# Mutational analysis of a minibinder against dynein light chain

The target was dynein light chain from Oligohymenophorea.

Target sequence: MEQEKAVTDMDINELRKLMIGKAIINSSDMQGDLLQEAQDVIQSGIENNSAPVLNIEAACKYIKENLDKKFGPTWQCIIGEGYAYDVTVQNNTLLFMFYNGNLAVLIFKS

Starting binder sequence: SREEINFYFRAFILILYELKKKGVITEKDQKEAVKAFEEAARNGDEERIRALLRRALDIYRANQ

Predicted starting complex, target first:
């Protein structure tokens, strides 16, 4: 009887490649255009601060400043590889997503 | 490990989203698949997790 094989190392490498440049939304209450615009700002912030290596602090600053400009103050941005959070936020302003498969990005207005 | 399972889950979610967008699976199929993965994770059933992910990946490959 043939059994389906588990995920191999080659499969894992393909999955990593597939996740590059992708946002995976974990939690959000954003409405309308804000959700897509916020994802675009996050993508730009990370991509513009990734050479020669990722500068997480610079990416956070970029994202916060651009959200403040586009949508008014006062945005917060937290980036790491994994964490829990408990925050009080303005309604319809929270986005928690993973970018590139491994970067947990939390934004909200306080 | 827990980090591997979390990575598998994120990959699984991405694949399901792409398959739904292509019309290969329905929103109902997507929700049922996520529920199955979450149950396997809750039970610590890593073998089932890997099987679910591999099946989703195979369907994704067949529809490129």
């Amino acid at each position: 009887m043939e059994q389906e094989k588990a995920v191999t190392d080659m499969d894992i490498n393909e999955l990593r490649k597939l996740m590059i440049g992708k946002a995976i939304i974990n939690s959000s209450d954003m409405q309308g255009d804000l959700l897509q615009e916020a994802q675009d700002v996050i993508q730009s912030g990370i991509e513009n601060n990734s050479a020669p290596v990722l500068n997480i602090e610079a990416a956070c600053k970029y994202i916060k400043e651009n959200l403040d400009k586009k949508f008014g103050p006062t945005w917060q941005c937290i980036i790491g590889e994994g964490y829990a959070y408990d925050v009080t936020v303005q309604n319809n302003t929270l986005l928690f997503m993973f970018y590139n498969g491994n970067l947990a990005v939390l934004i909200f207005k306080s | 490990s827990r980090e591997e399972i979390n990575f598998y889950f994120r990959a699984f979610i991405l694949i399901l989203y792409e398959l739904k967008k292509k019309g290969v699976i329905t929103e109902k199929d997507q929700k049922e698949a996520v529920k199955a993965f979450e149950e396997a994770a809750r039970n610590g059933d890593e073998e089932r997790i890997r099987a679910l992910l591999r099946r989703a990946l195979d369907i994704y490959r067949a529809n490129q």

All structures and effects on binding were predicted computationally rather than measured.

## 1. V34R

V34R increased predicted binding and was carried forward. V34, on binder helix 2, had no stable target contact, whereas the longer arginine hydrogen-bonded to the backbone of target N26. Binder R10 also gained a bond to the backbone of target E81, and binder A11 and I13 met target M19 and F98, respectively. The added polar anchors probably helped.

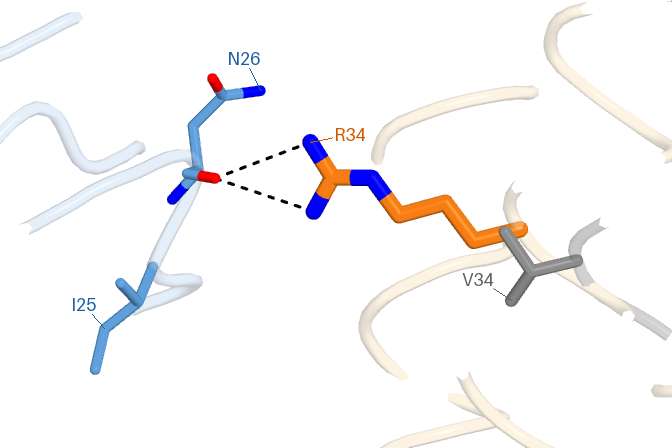
V34R, with the old side chain in gray, the new one in orange, and target I25 and N26 in blue. The close-ups each come from a single predicted structure, whose polar contacts are dashed; some don't hold up in repeat predictions, and the text doesn't count them.

## 2. Y17Q

Of the running best and Y17Q, the mutant was predicted to bind far better, and it took over. Y17, on binder helix 1, made no lasting contact, but glutamine hydrogen-bonded to the backbone of target A23 and I25. Its amide both donates and accepts hydrogen bonds, which likely suited this exposed backbone and outweighed some lost packing by binder I13 and L53.

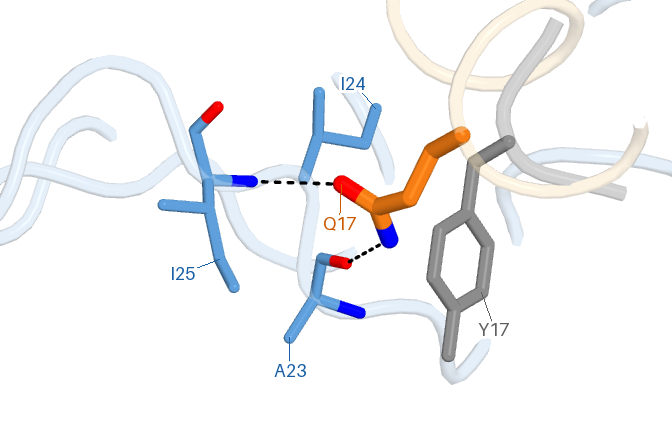
Y17Q with target A23, I24 and I25.

## 3. Q17V

The affinity of Q17V was estimated to be far below that of the running best, so Q17 stayed. Valine, lacking a polar side chain, lost both bonds to target A23 and I25. Binder R10 and R34 each lost a hydrogen bond too, suggesting that Q17 helped to position the other anchors.

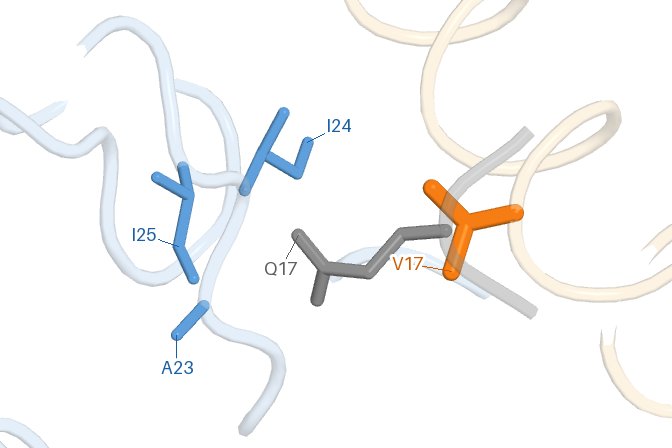
Q17V with target A23, I24 and I25.

## 4. L53V

L53V tightened the binder's modelled hold and was retained. On binder helix 3, leucine had rested against target M10, whereas valine only grazed target L15. Binder L57 gained packing against target D11, and binder R61 a salt bridge to it. The smaller side chain may have let the helix settle more favorably.

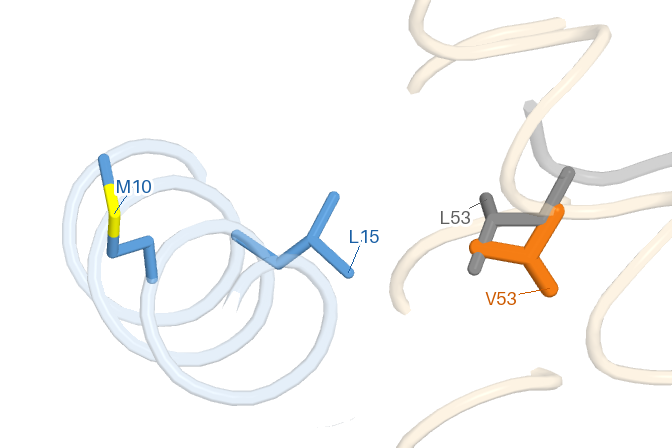
L53V with target M10 and L15.

## 5. I15L

I15L produced essentially no change in predicted binding and was not kept. On binder helix 1, isoleucine had only brushed target L15, while leucine packed against it. This fuller hydrophobic contact brought no evident benefit.

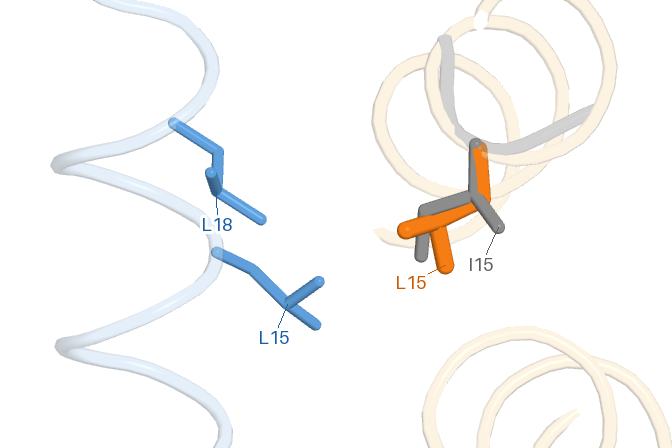
Binder I15L with target L15 and L18.

## 6. R10P/Y60S

Between R10P/Y60S and the running best, the prediction strongly favored the running best. R10, on binder helix 1, had hydrogen-bonded to the backbone of target E81 and G101; proline merely packed against target F98, G101 and N102. On helix 3, serine gave up the contact of Y60 with target L18, and binder Q17 lost its bond to target A23. Lost bonds, lost packing and proline's tendency to disrupt helices could each have contributed.

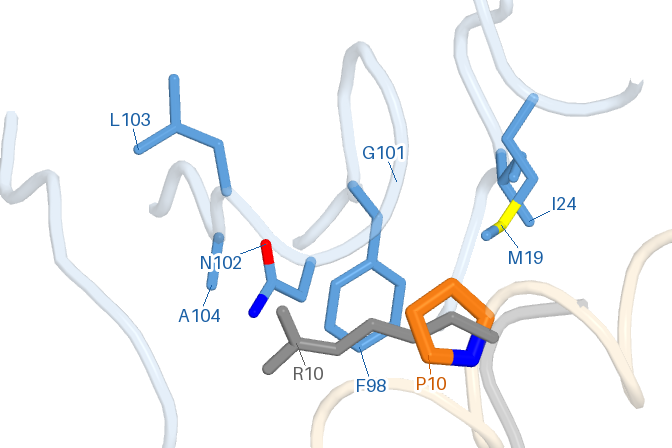
R10P with nearby target residues, including F98, G101 and N102.

## 7. R34S/L57R

R34S/L57R had a much lower estimated affinity than the running best and was dropped. The short serine lost all of R34's contacts with target N26. On binder helix 3, R57 exchanged leucine's packing against target D11 and L15 for contact with M10 and a salt bridge to E14. The links from binder R10 to target E81 and from binder R61 to target D11 also disappeared. Either mutation could have been responsible.

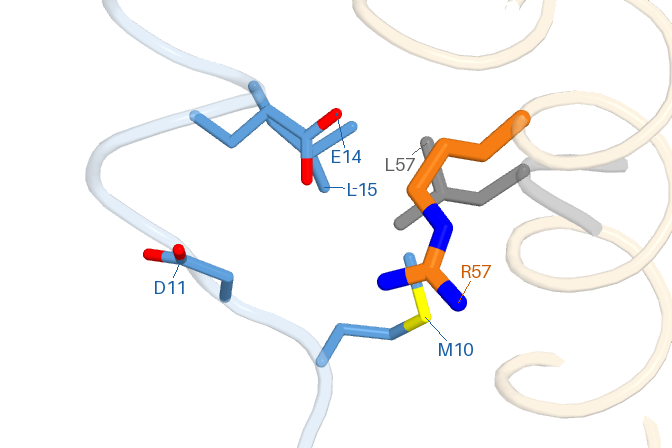
L57R with target M10, D11, E14 and L15.

## 8. R10Y

R10Y caused a large decrease in predicted binding and was discarded. Tyrosine lay against target F98 and G101 but made neither of arginine's hydrogen bonds to the backbone of target E81 and G101. With no other contacts changed, packing alone appeared unable to replace the guanidinium group's bonds.

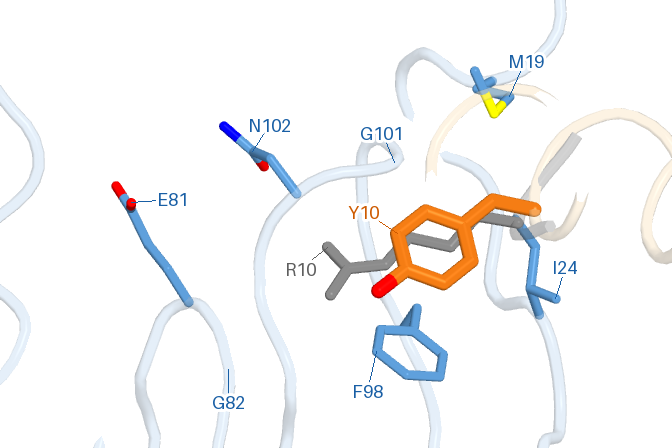
R10Y with nearby target residues, including E81, F98 and G101.

## 9. L14F/R34K

Compared with L14F/R34K, the running best remained the better predicted binder. On binder helix 1, F14 touched the same target residues as leucine: L18, M19, K22 and I24. K34 kept the backbone bond to target N26 but lost the bond to its side chain. Binder F7, A11 and L57 each lost a packing contact, although R10, I13 and I15 gained contacts. The ring's bulk, lysine's more limited hydrogen bonding, or both may have mattered.

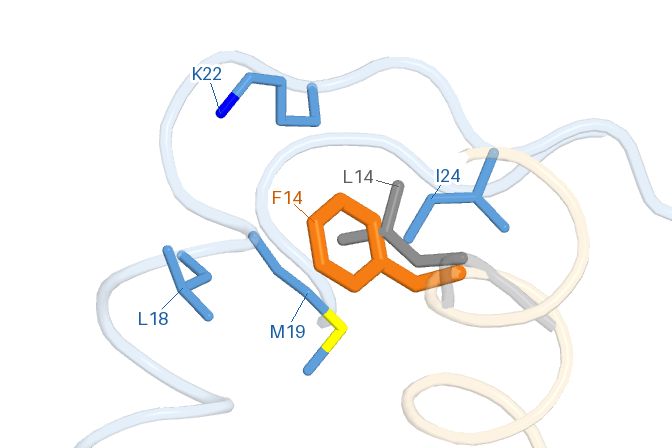
L14F with target L18, M19, K22 and I24.

## 10. Q17I/R61N

Q17I/R61N greatly loosened the computed hold and was set aside. Isoleucine, like valine earlier, lost the bonds to target A23 and I25. On binder helix 3, N61 replaced salt bridges to target D11 and E14 with a hydrogen bond to E14. The binder shifted on the target, and its R10 and R34 lost hydrogen bonds. The resemblance to Q17V implicated position 17, without excluding a cost from R61N.

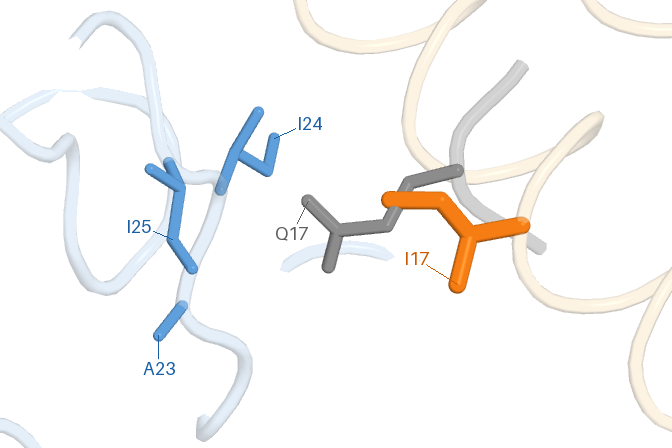
Q17I with target A23, I24 and I25.

## 11. Y60F

The estimated affinity of Y60F was close to that of the running best, which was kept. Both rings packed against target L18, suggesting that the hydroxyl was dispensable. A new bond from binder R54 to the backbone of target K5 gave no apparent advantage.

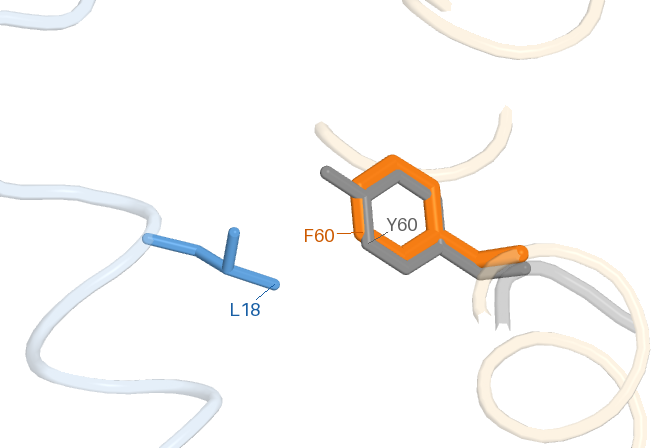
Y60F with target L18.

## 12. F7E/L14F

F7E/L14F weakened the predicted grip on the target and was not adopted. F7, on binder helix 1, had covered target I12, L15, R16 and M19. Glutamate kept the I12 contact and formed a salt bridge with R16, but no longer touched L15 or M19. Binder F14 again preserved leucine's partners, while binder R10, L57 and R61 lost contacts. Placing a charge on a largely hydrophobic patch was plausibly costly, but its effect was not separated from that of L14F.

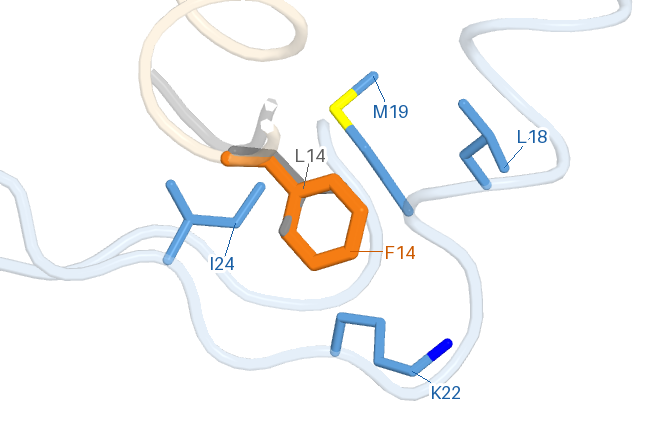
L14F with target L18, M19, K22 and I24.

## 13. L14I

L14I sharply decreased predicted binding, and leucine was retained. Isoleucine still met target M19, K22 and I24 but lost L18. Despite some new packing elsewhere, binder R10, Q17 and R34 lost their backbone bonds to target E81, I25 and N26, respectively. Branching closer to the main chain may have altered how helix 1 sat, disturbing the surrounding polar anchors.

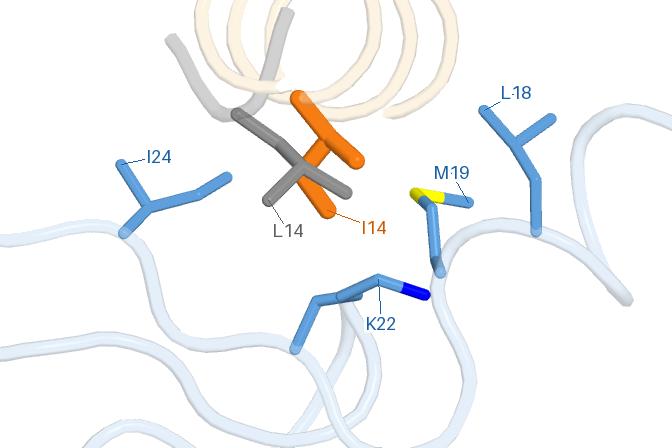
L14I with target L18, M19, K22 and I24.

## 14. F7W/Y60L

Of F7W/Y60L and the running best, the latter was modelled as the better binder and stayed. Tryptophan reached target G101 and N102 but lost L15, and binder L60 made no persistent contact in place of tyrosine's with target L18. Binder L57 lost its packing, and binder R61 its salt bridge to target D11, suggesting that helix 3 was less well seated.

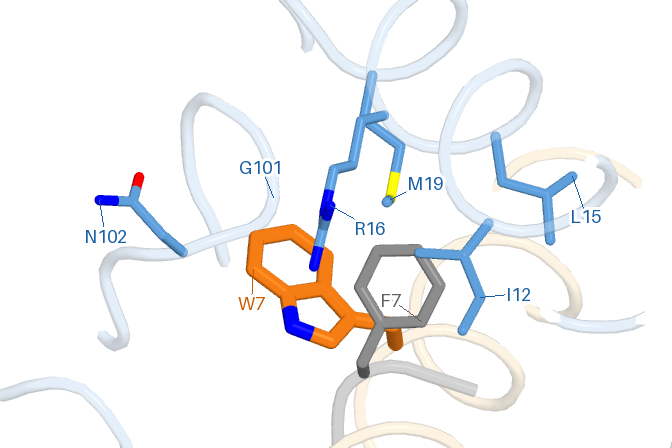
F7W with target I12, L15, R16, M19, G101 and N102.

## 15. Y60L

Y60L alone had an estimated affinity similar to that of the running best and was not carried forward. Here leucine maintained the contact with target L18, so an aromatic ring seemed unnecessary. The preceding mutant's decline therefore probably arose from F7W or from the combination.

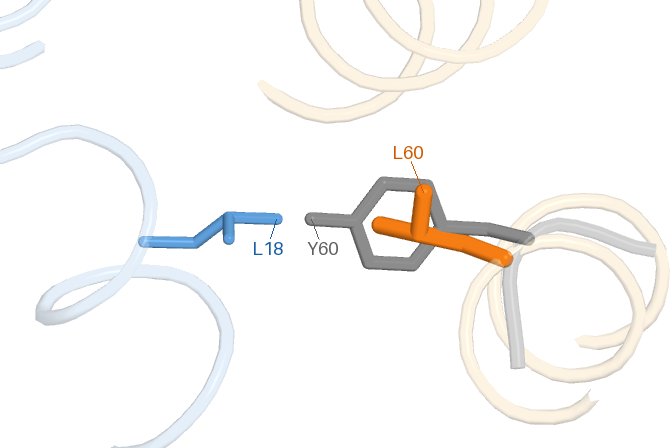
Y60L with target L18.

## 16. I13L/L57H

I13L/L57H strengthened the predicted hold and became the running best. On binder helix 1, L13 packed against target I24 as isoleucine had. H57 kept leucine's contact with target L15 and exchanged D11 for E14. A polar ring might suit this boundary between hydrophobic and acidic residues, but the contacts did not clearly explain the gain, and neither mutation was tested alone.

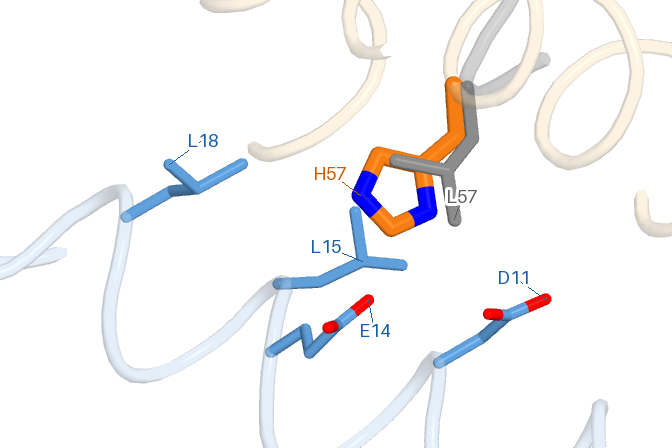
L57H with target D11, E14, L15 and L18.

## 17. R10E

R10E reduced predicted binding and was rejected. Glutamate touched target F98 and G101 but lost the backbone bonds to E81 and G101, as expected of a carboxylate that cannot donate hydrogen bonds. As with proline and tyrosine, packing apparently did not compensate.

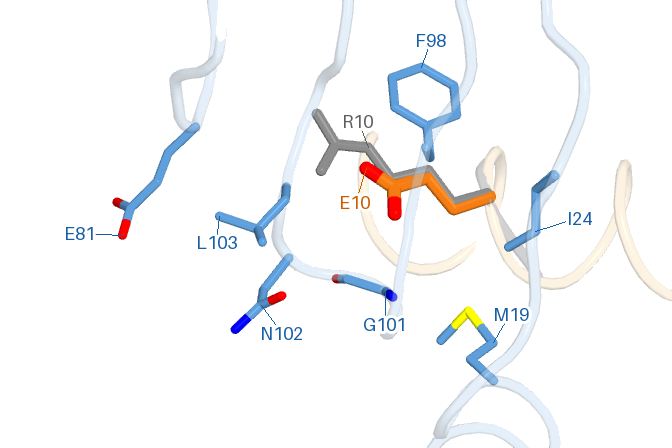
R10E with nearby target residues, including E81, F98 and G101.

## Final design and target preferences

The best design overall carried I13L/Y17Q/V34R/L53V/L57H. It had a confidently modelled interface and was predicted to bind far better than the starting binder.

Final binder sequence: SREEINFYFRAFLLILQELKKKGVITEKDQKEARKAFEEAARNGDEERIRALVRRAHDIYRANQ

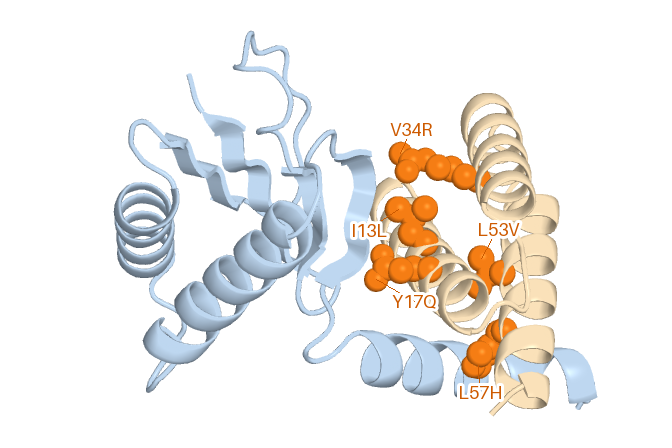
The final complex, with the target in pale blue, the binder in pale orange, and side chains that differ from the start as orange spheres.

The predictions favored long polar side chains that hydrogen-bonded to the target's backbone: binder Q17 to A23 and I25, binder R34 to N26, and binder R10 to E81 and G101. These accompanied a hydrophobic center, where binder F7 and L14, aided by Y8, A11 and L13, covered target I12, L15, L18, M19 and I24.

On binder helix 3, the predictions preferred valine to leucine at position 53 and favored H57 when introduced with L13, while R61 paired with target E14. Binder position 60 accepted tyrosine, phenylalanine or leucine against target L18, and position 15 accepted isoleucine or leucine.

The predictions most clearly disfavored replacing binder R10, placing a hydrophobic residue at position 17, or introducing β-branched isoleucine at position 14. On evidence from double mutants only, they also argued against an acidic or larger residue at position 7, phenylalanine at position 14, and serine or lysine at position 34.